Mutating a minibinder against FlgN

The surface this binder covered on FlgN, a protein from Sulfobacillus, was a long stretch of neighboring helices, with leucines and other oily side chains interspersed among polar and charged ones. The 94-residue minibinder lay against it mainly through its third helix, with some help from its second. All structures and outcomes here are computed predictions, unverified by experiment.

The target: MNEFDALMHHLMTLETLTEQKIDAATSRDTSRLVQLLQEELDPLNYINQHLLDLATLSQAQRKIIGQHAMRWQERTQFLHDVLQTQLGYCDFVRMLMGDTRAQALNMDL

The starting binder: MSPHDELKRRVIELLGELKETDDIEEEEAIAAEAAELLEEVAAHGEMYLEALEKHPEHGPEIGRPILDAIYVLEAGSQKIAIFRLMKALKRLDR

This is the structural model for those sequences.
Amino acid sequence: MNEFDALMHHLMTLETLTEQKIDAATSRDTSRLVQLLQEELDPLNYINQHLLDLATLSQAQRKIIGQHAMRWQERTQFLHDVLQTQLGYCDFVRMLMGDTRAQALNMDL
Amino acid sequence: MSPHDELKRRVIELLGELKETDDIEEEEAIAAEAAELLEEVAAHGEMYLEALEKHPEHGPEIGRPILDAIYVLEAGSQKIAIFRLMKALKRLDR
């Protein structure tokens, strides 16, 4: 497998994993999110360790990689927004539960 | 302070360092540390899932640290790799 095919394979894997994380986060499937986090370790490390291989590619090949990198960036930002929304729901529910517990304690004190 | 608060601070620091460096060896060190942080959270993820499954009525209390850790790592580790990839492409297309 040449350098372009290897970079593209791992980048497309990261794009696919990002879509799967978006689905899991939206469905509040925490088990799936943890599993996907473990699955991304190897492809993420591959990209970080093989950036110098970009120099061996043609300009047309680098343009294709750039298009996929832009898509990956956009979907990662969307995942970030979804996770931040989920954290907001968790914080809101915890605030309500905390208010209930604080009220109960004040009645005893 | 929770262990995830320290993790969040470290990821923010790594992103700041990445944006300020123009040394490829520093970038590689930053990416390696981000990978170690991601592996740490992934290794502990199953422990947090077990707690959540045993106490689903405490989902927001138990699930928040897990989601917070995932949020930090997705924001940090993926952004670091994406930024490095984009930066490397720009260097070659000058």
């Amino acid at each position: 497998m040449n350098e372009f095919d290897a970079l593209m394979h791992h980048l497309m894997t990261l794009e696919t994993l990002t879509e799967q994380k978006i689905d899991a986060a939206t469905s509040r499937d925490t088990s799936r999110l943890v599993q996907l986090l473990q699955e991304e370790l190897d492809p993420l490390n591959y990209i970080n360790q093989h950036l110098l291989d970009l120099a061996t590619l043609s300009q047309a090949q680098r343009k294709i990689i750039g298009q996929h990198a832009m898509r990956w960036q956009e979907r990662t930002q969307f995942l970030h927004d979804v996770l931040q929304t989920q954290l907001g729901y968790c914080d809101f529910v915890r605030m309500l539960m905390g208010d209930t517990r604080a009220q109960a304690l004040n009645m005893d004190l | 302070m929770s262990p995830h608060d320290e993790l969040k601070r470290r990821v923010i620091e790594l992103l700041g360092e990445l944006k300020e460096t123009d040394d490829i060896e520093e970038e590689e060190a930053i990416a390696a540390e981000a990978a170690e942080l991601l592996e740490e959270v992934a290794a502990h993820g199953e422990m947090y899932l077990e707690a959540l499954e045993k106490h689903p009525e405490h989902g927001p209390e138990i699930g928040r640290p897990i989601l917070d850790a995932i949020y930090v790592l997705e924001a940090g580790s993926q952004k670091i790799a994406i930024f490095r990839l984009m930066k490397a492409l720009k260097r070659l297309d000058r």

The first variant combined D68E and E74D in the binder's third helix. D68 had grazed target L87, while E74 lay against target L79 and L83 and formed a salt bridge with K21. With both mutations, predicted binding was essentially untouched, so the starting design stayed. E68 settled against L87, and D74 kept the salt bridge while meeting target H80, suggesting that a shorter acid could do the same job.

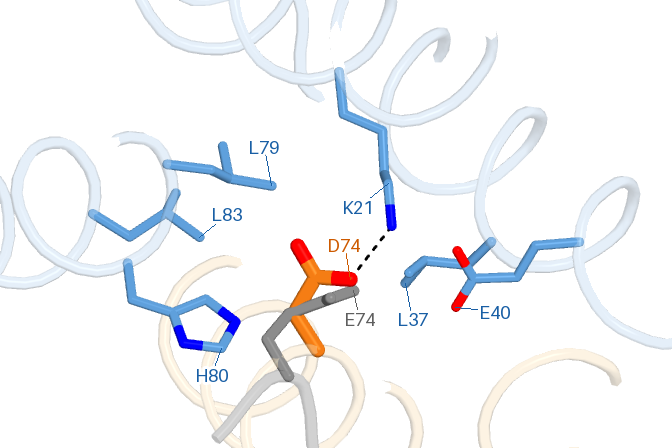
E74D, with the old side chain in gray, the new one in orange, and target residues including K21, E40 and H80 in blue. Dashes in these pictures mark polar contacts in a single prediction; a bond that most other predictions lack is treated as absent in the text.

A42E changed a second-helix residue that had no lasting contact with FlgN. Relative to the starting design, it did not appreciably alter the modelled association. The glutamate reached target Q38, but binder Q78 lost its hold on target T76, perhaps an even trade.

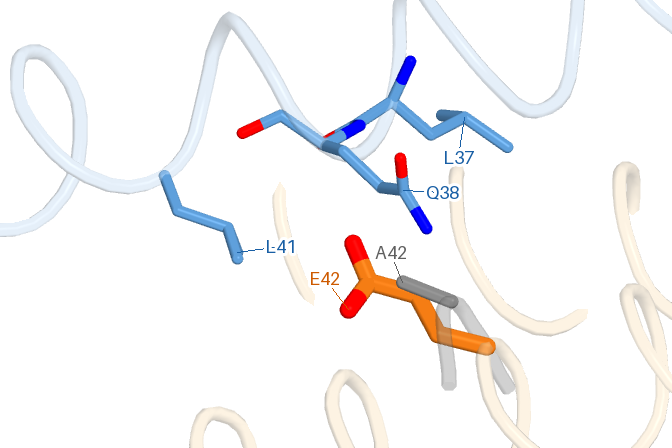
A42E beside target L37, Q38 and L41.

Next came L52I with I82P. Binder L52 had brushed target T30, and I82 rested on target W72, Q73 and T76. This mutant was expected to bind less avidly than the starting design. I52 made no stable contact, and P82 lost T76. Proline lacks the backbone hydrogen that a helix relies on, making it the likelier culprit, though neither mutation was tried alone.

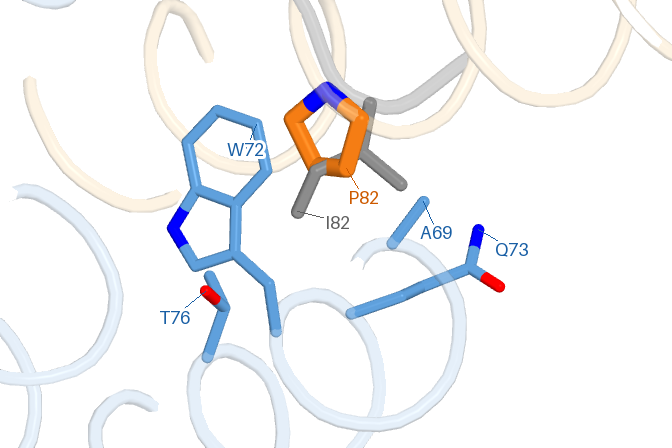
I82P beside target W72, Q73 and T76.

L38M and I70R replaced a leucine touching target L41 and an isoleucine nestled among target L33, V34, L37 and L83. Predicted binding deteriorated. Neither new side chain held on to the target. A charged arginine probably suited that oily patch poorly, although the loss at position 38 may also have mattered.

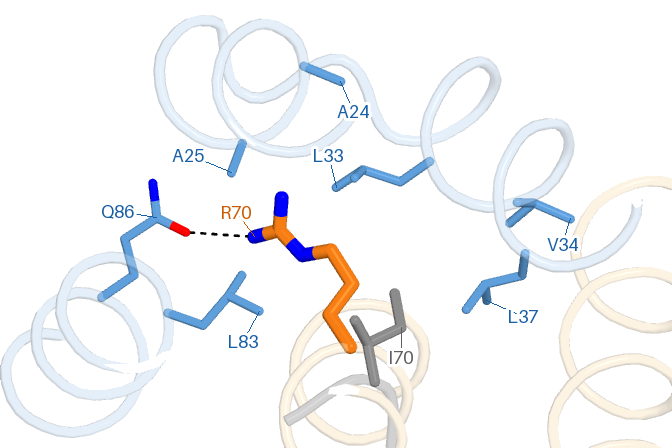
I70R with target residues including L33, V34, L37 and L83.

E61N and R64Y changed residues that formed salt bridges with target R101 and D91, respectively. R64 also leaned on target L87 and the like-charged R94. The model estimated that the pair left binding about the same. N61 lost contact, but Y64 spread across target L87, C90, D91 and R94, and that broad packing may have offset the missing salt bridges.

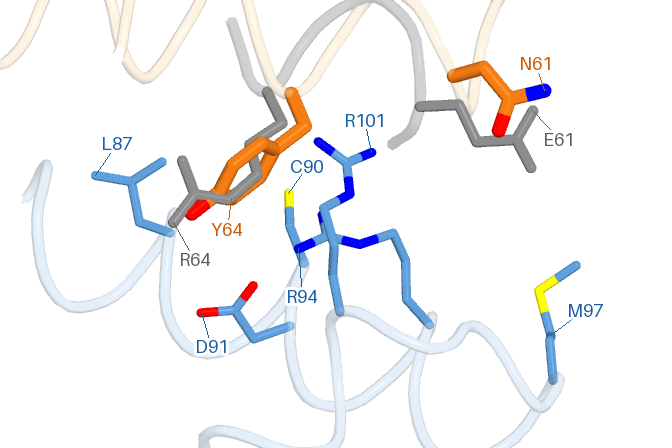
R64Y and E61N with target residues including L87, D91, R94 and R101.

A75K and L92A altered the middle and end of the third helix. A75 had only skimmed target H80, while L92 touched target L54, A55 and R62. Predicted binding was greatly improved, and this became the best design so far, with both mutations carried forward. K75 rested against H80, binder E74 gained a hydrogen bond to that histidine, and A92 still touched L54 and R62. Longer reach at 75, an easier fit at 92, or both could explain the gain.

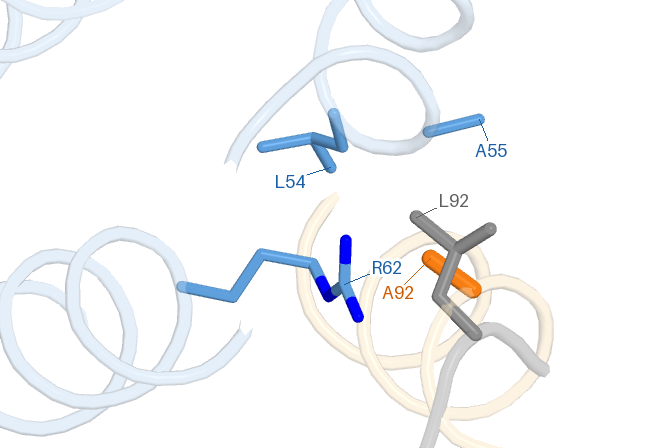
L92A beside target L54, A55 and R62.

K75W and Q78R replaced that lysine on target H80 and a glutamine that hydrogen-bonded to target E40 and W72 and touched T76. Relative to the best design so far, they sharply weakened the modelled association. W75 stayed on H80, while R78 left W72 and T76 for a salt bridge with E40. This put its positive charge near target K21, which may have undercut the new pairing.

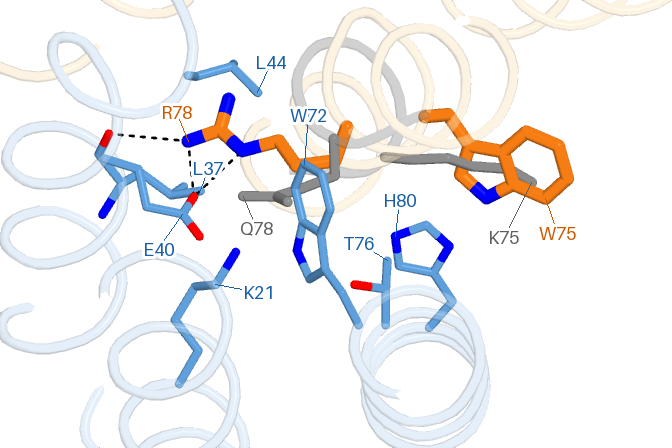
Q78R and K75W with target residues including K21, E40, W72 and H80.

Another variant paired R64H with Q78Y. Binder R64 had been touching target L87, C90 and D91, and Q78 target E40, W72 and T76. The mutant was expected to bind far less avidly. The binder shifted, and neither new residue kept a stable contact. Histidine may have been too short or tyrosine too bulky, but their effects could not be separated.

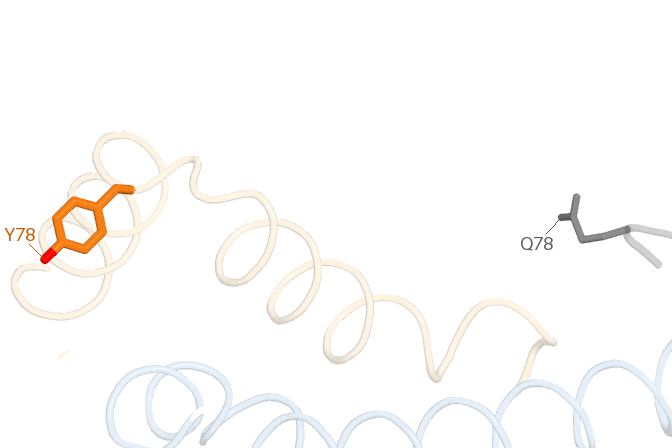
Q78Y, with the old binder laid onto the new pose and no target residue close enough to draw.

E74H replaced the glutamate that paired with target K21, hydrogen-bonded to H80 and touched L79 and L83. Computed binding deteriorated badly. H74 lay against target T76, L79, H80 and L83 but no longer engaged K21, and binder Q78 lost its hydrogen bonds to target E40 and W72. Packing apparently could not substitute for those polar links.

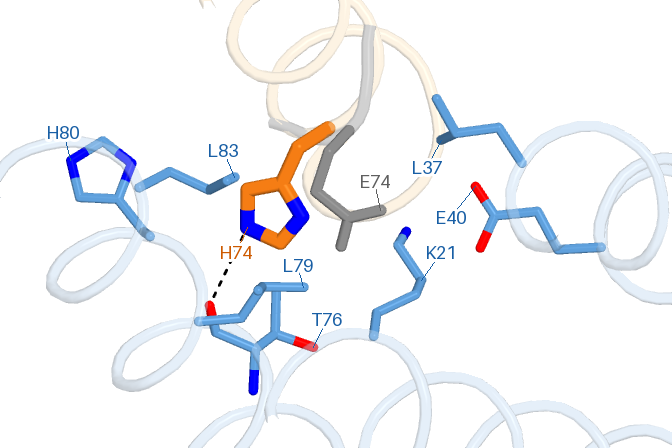
E74H among target residues including K21, T76, H80 and L83.

Q78A trimmed away the glutamine's reach toward target E40, W72 and T76. The model estimated that this greatly diminished binding. Alanine only brushed its surroundings, and binder K75 and A81 slipped off target H80 and W72. As a lone mutation, it suggested that the glutamine both supplied hydrogen bonds and helped seat its neighbors.

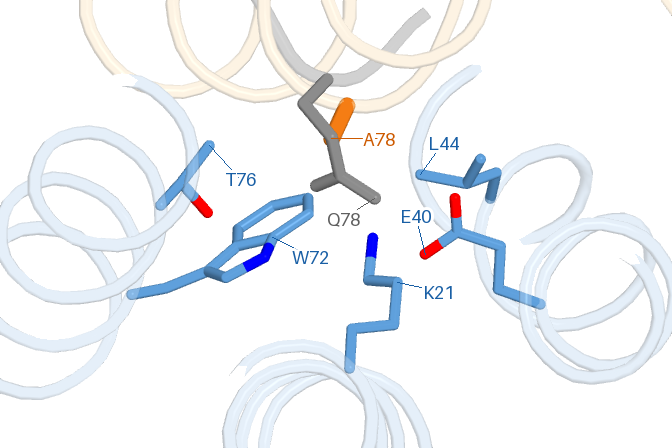
Q78A with target K21, E40, L44, W72 and T76.

L85V shortened a binder leucine lying against target L51 and A69. Binding would probably be severely compromised by this change. Valine kept L51 but lost A69. It is also oily, but shorter and less at home in a helix, so this spot seemed to need leucine's reach and shape.

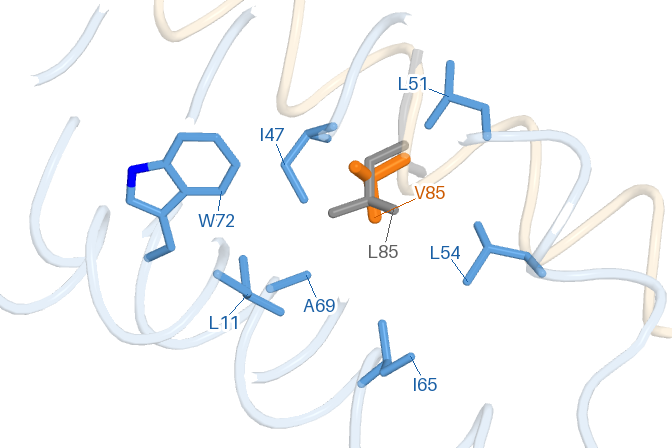
L85V among target residues including L11, L51, L54 and A69.

R64M replaced the arginine that touched target L87 and C90 and paired with D91. It markedly weakened the predicted association. Methionine touched C90 and D91, without the salt bridge or the L87 contact. Tyrosine had been tolerated in an earlier double mutant, so this position may need either the charge or a broad packing surface.

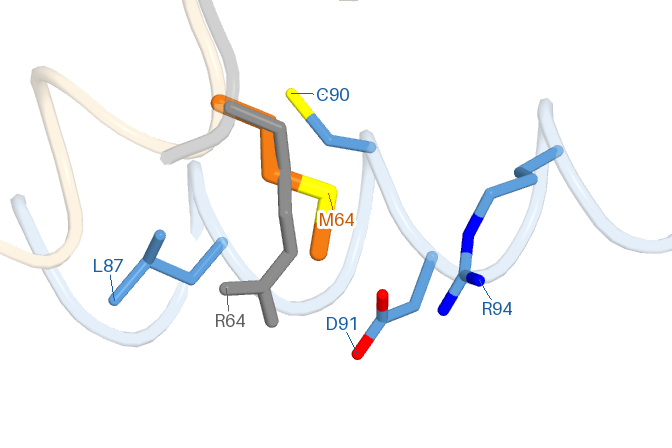
R64M beside target L87, C90, D91 and R94.

L67S and A92L changed a leucine resting on target Q86 and L87 and the alanine beside target L54 and R62. The mutant was expected to bind far less avidly than the best design so far. The model could not place the binder reliably, leaving no contacts to interpret. Losing an oily side chain at 67 and restoring bulk at 92 were both plausible causes.

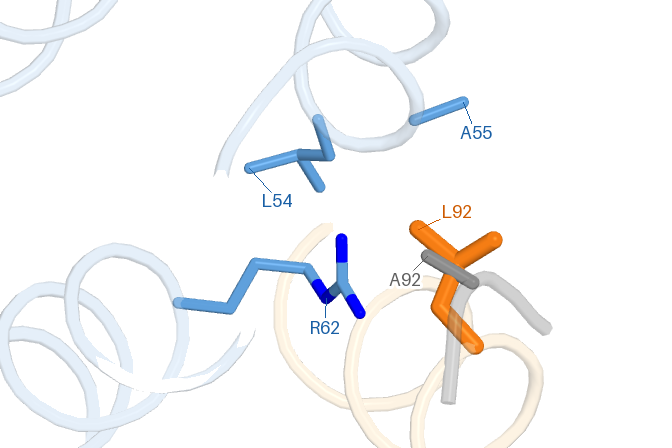
A92L with target L54, A55 and R62.

E74S removed the acid that linked target K21 and H80 while sitting near target E40. Predicted binding improved, and this became the best design so far. Serine hydrogen-bonded to both K21 and H80, and binder Q78 traded its bonds with target E40 and W72 for ones with T18 and K21. Like aspartate and unlike histidine, serine preserved the K21 link, and being neutral it probably also relieved repulsion from E40.

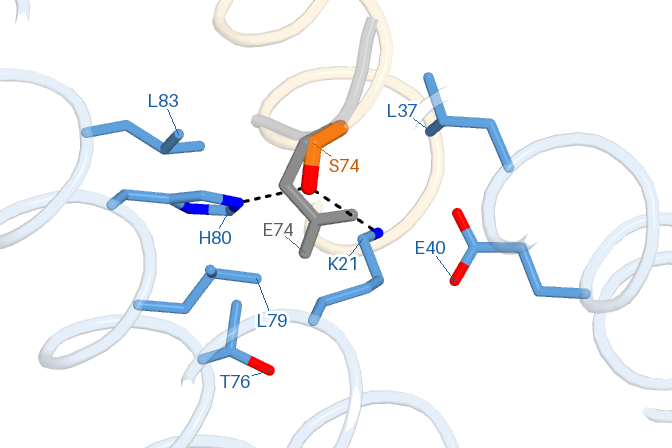
E74S among target residues including K21, E40 and H80.

K75A and Q78S shortened the lysine on target H80 and the glutamine now bonded to target T18, K21 and T76. The model estimated a steep drop in binding. A75 still touched H80 and S78 still bonded to K21, but the bonds to T18 and T76 were gone, as was the one from binder S74 to H80. The smaller residues seemed unable to sustain the polar network.

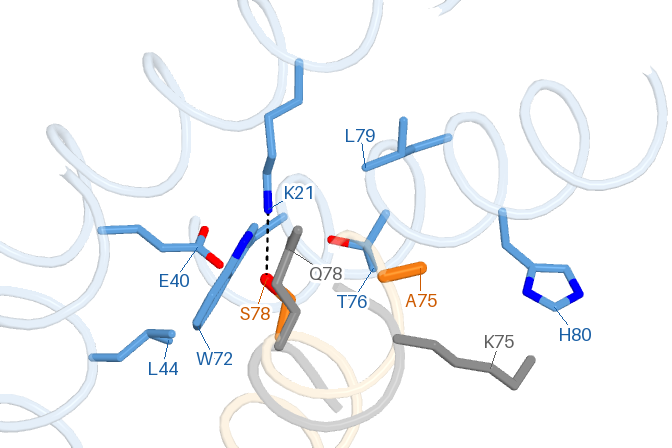
Q78S and K75A with target residues including K21, W72, T76 and H80.

I62V and K75E changed an isoleucine with no regular target contact and, again, the lysine on target H80. Together they would probably compromise binding heavily. V62 stayed out of contact, and E75 hydrogen-bonded to H80 while binder S74 lost its own bond there. The charge reversal may have disturbed this arrangement, though an effect of V62 within the binder could not be excluded.

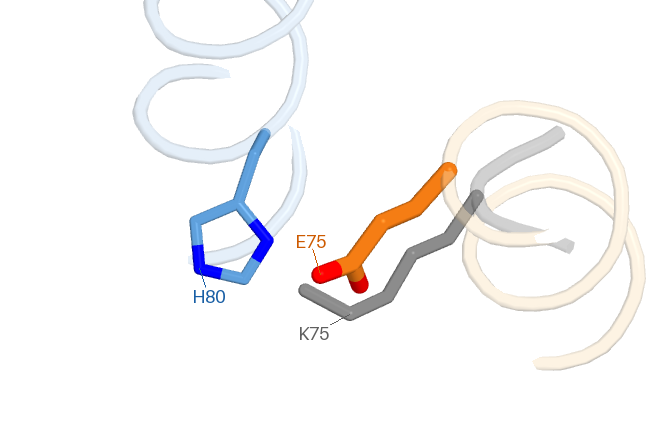
K75E beside target H80.

P65M replaced a third-helix proline that made no lasting contact with FlgN. Relative to the best design so far, it weakened the modelled association. Methionine made no stable contact either, but the binder shifted, and its L67 and I70 lost target Q86 and V34, respectively. The effect was presumably indirect.

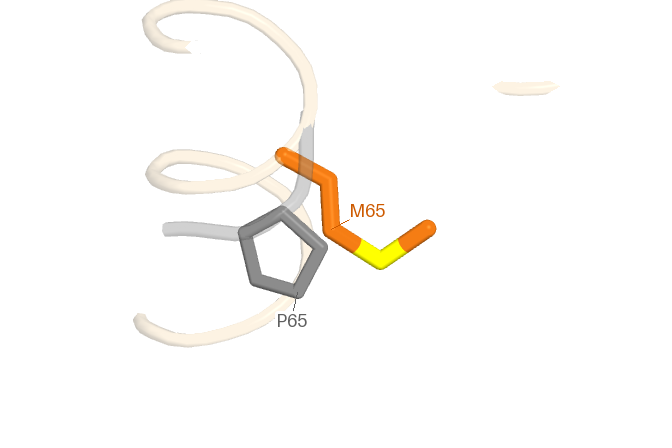
P65M, with no target residue near enough to draw.

Y48F and L73I altered binder residues touching target L109 and L37, respectively. The mutant was expected to bind far less avidly. F48 lost its contact and I73 kept L37, while binder S74 and K75 lost their hydrogen bonds to target H80. Even these conservative swaps may have changed how the third helix sat.

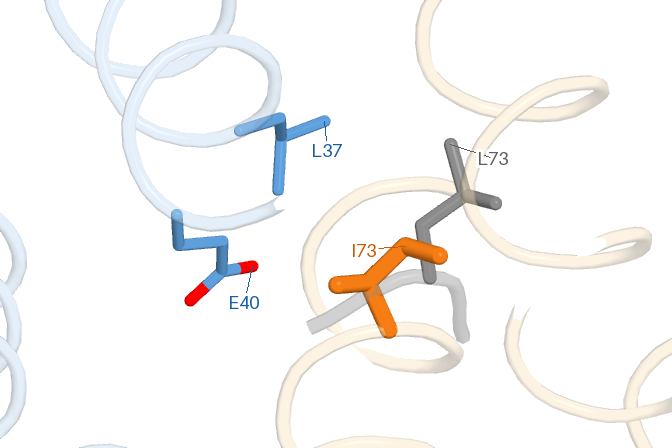
L73I beside target L37 and E40.

G45L, in the second helix, was combined with P65M. Neither original residue had steady contact with the target. Predicted binding improved, and both mutations were kept. L45 lightly touched target V34 and L37, while M65 stayed off the interface. Since P65M alone had hurt, the leucine probably made the difference, at least in this pairing. Such faint contacts hardly explained the gain, but replacing a flexible glycine may have steadied the helix.

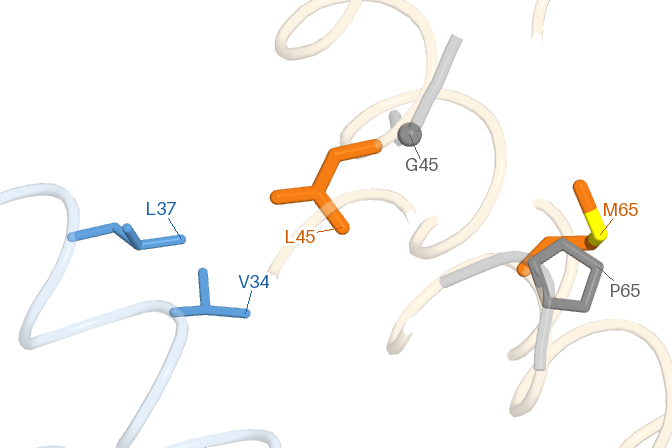
G45L and P65M with target V34 and L37.

That variant was the best overall. It carried G45L, P65M, E74S, A75K and L92A, had a confidently modelled interface, and was predicted to bind far better than the start.

The final binder: MSPHDELKRRVIELLGELKETDDIEEEEAIAAEAAELLEEVAAHLEMYLEALEKHPEHGPEIGRMILDAIYVLSKGSQKIAIFRLMKALKRADR

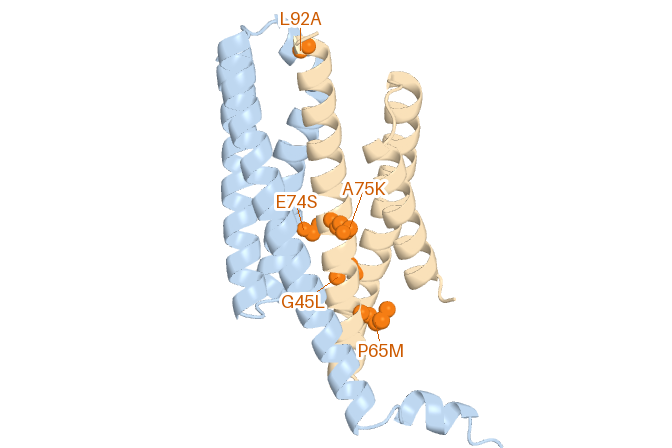
The final complex, with the target in pale blue, the binder in pale orange, and side chains that differ from the start as orange spheres.

Against FlgN, the predictions favored a long helix with oily contacts on either side of a polar center. On one side, binder L67, I70, Y71 and L73 covered the surface around target L33, V34, L37, L83 and L87. On the other, binder I82, L85, M86 and L89 covered target L51, L54, A69 and W72, with leucine clearly preferred to valine at 85. At the edges, binder R64 and D93 formed salt bridges with target D91 and R62.

In the center, the predictions favored a small, neutral hydrogen-bonding residue at binder position 74 to link target K21 and H80, and glutamine at 78 to reach target T18, K21 and T76. Lysine at 75 and alanine at 92 were favored as a pair. The clearest things to avoid were histidine at 74, methionine at 64 and shortened side chains at 78 or 85. Double mutants also argued, less directly, against a charge at 70, an acid at 75, bulky residues at 78 and proline at 82.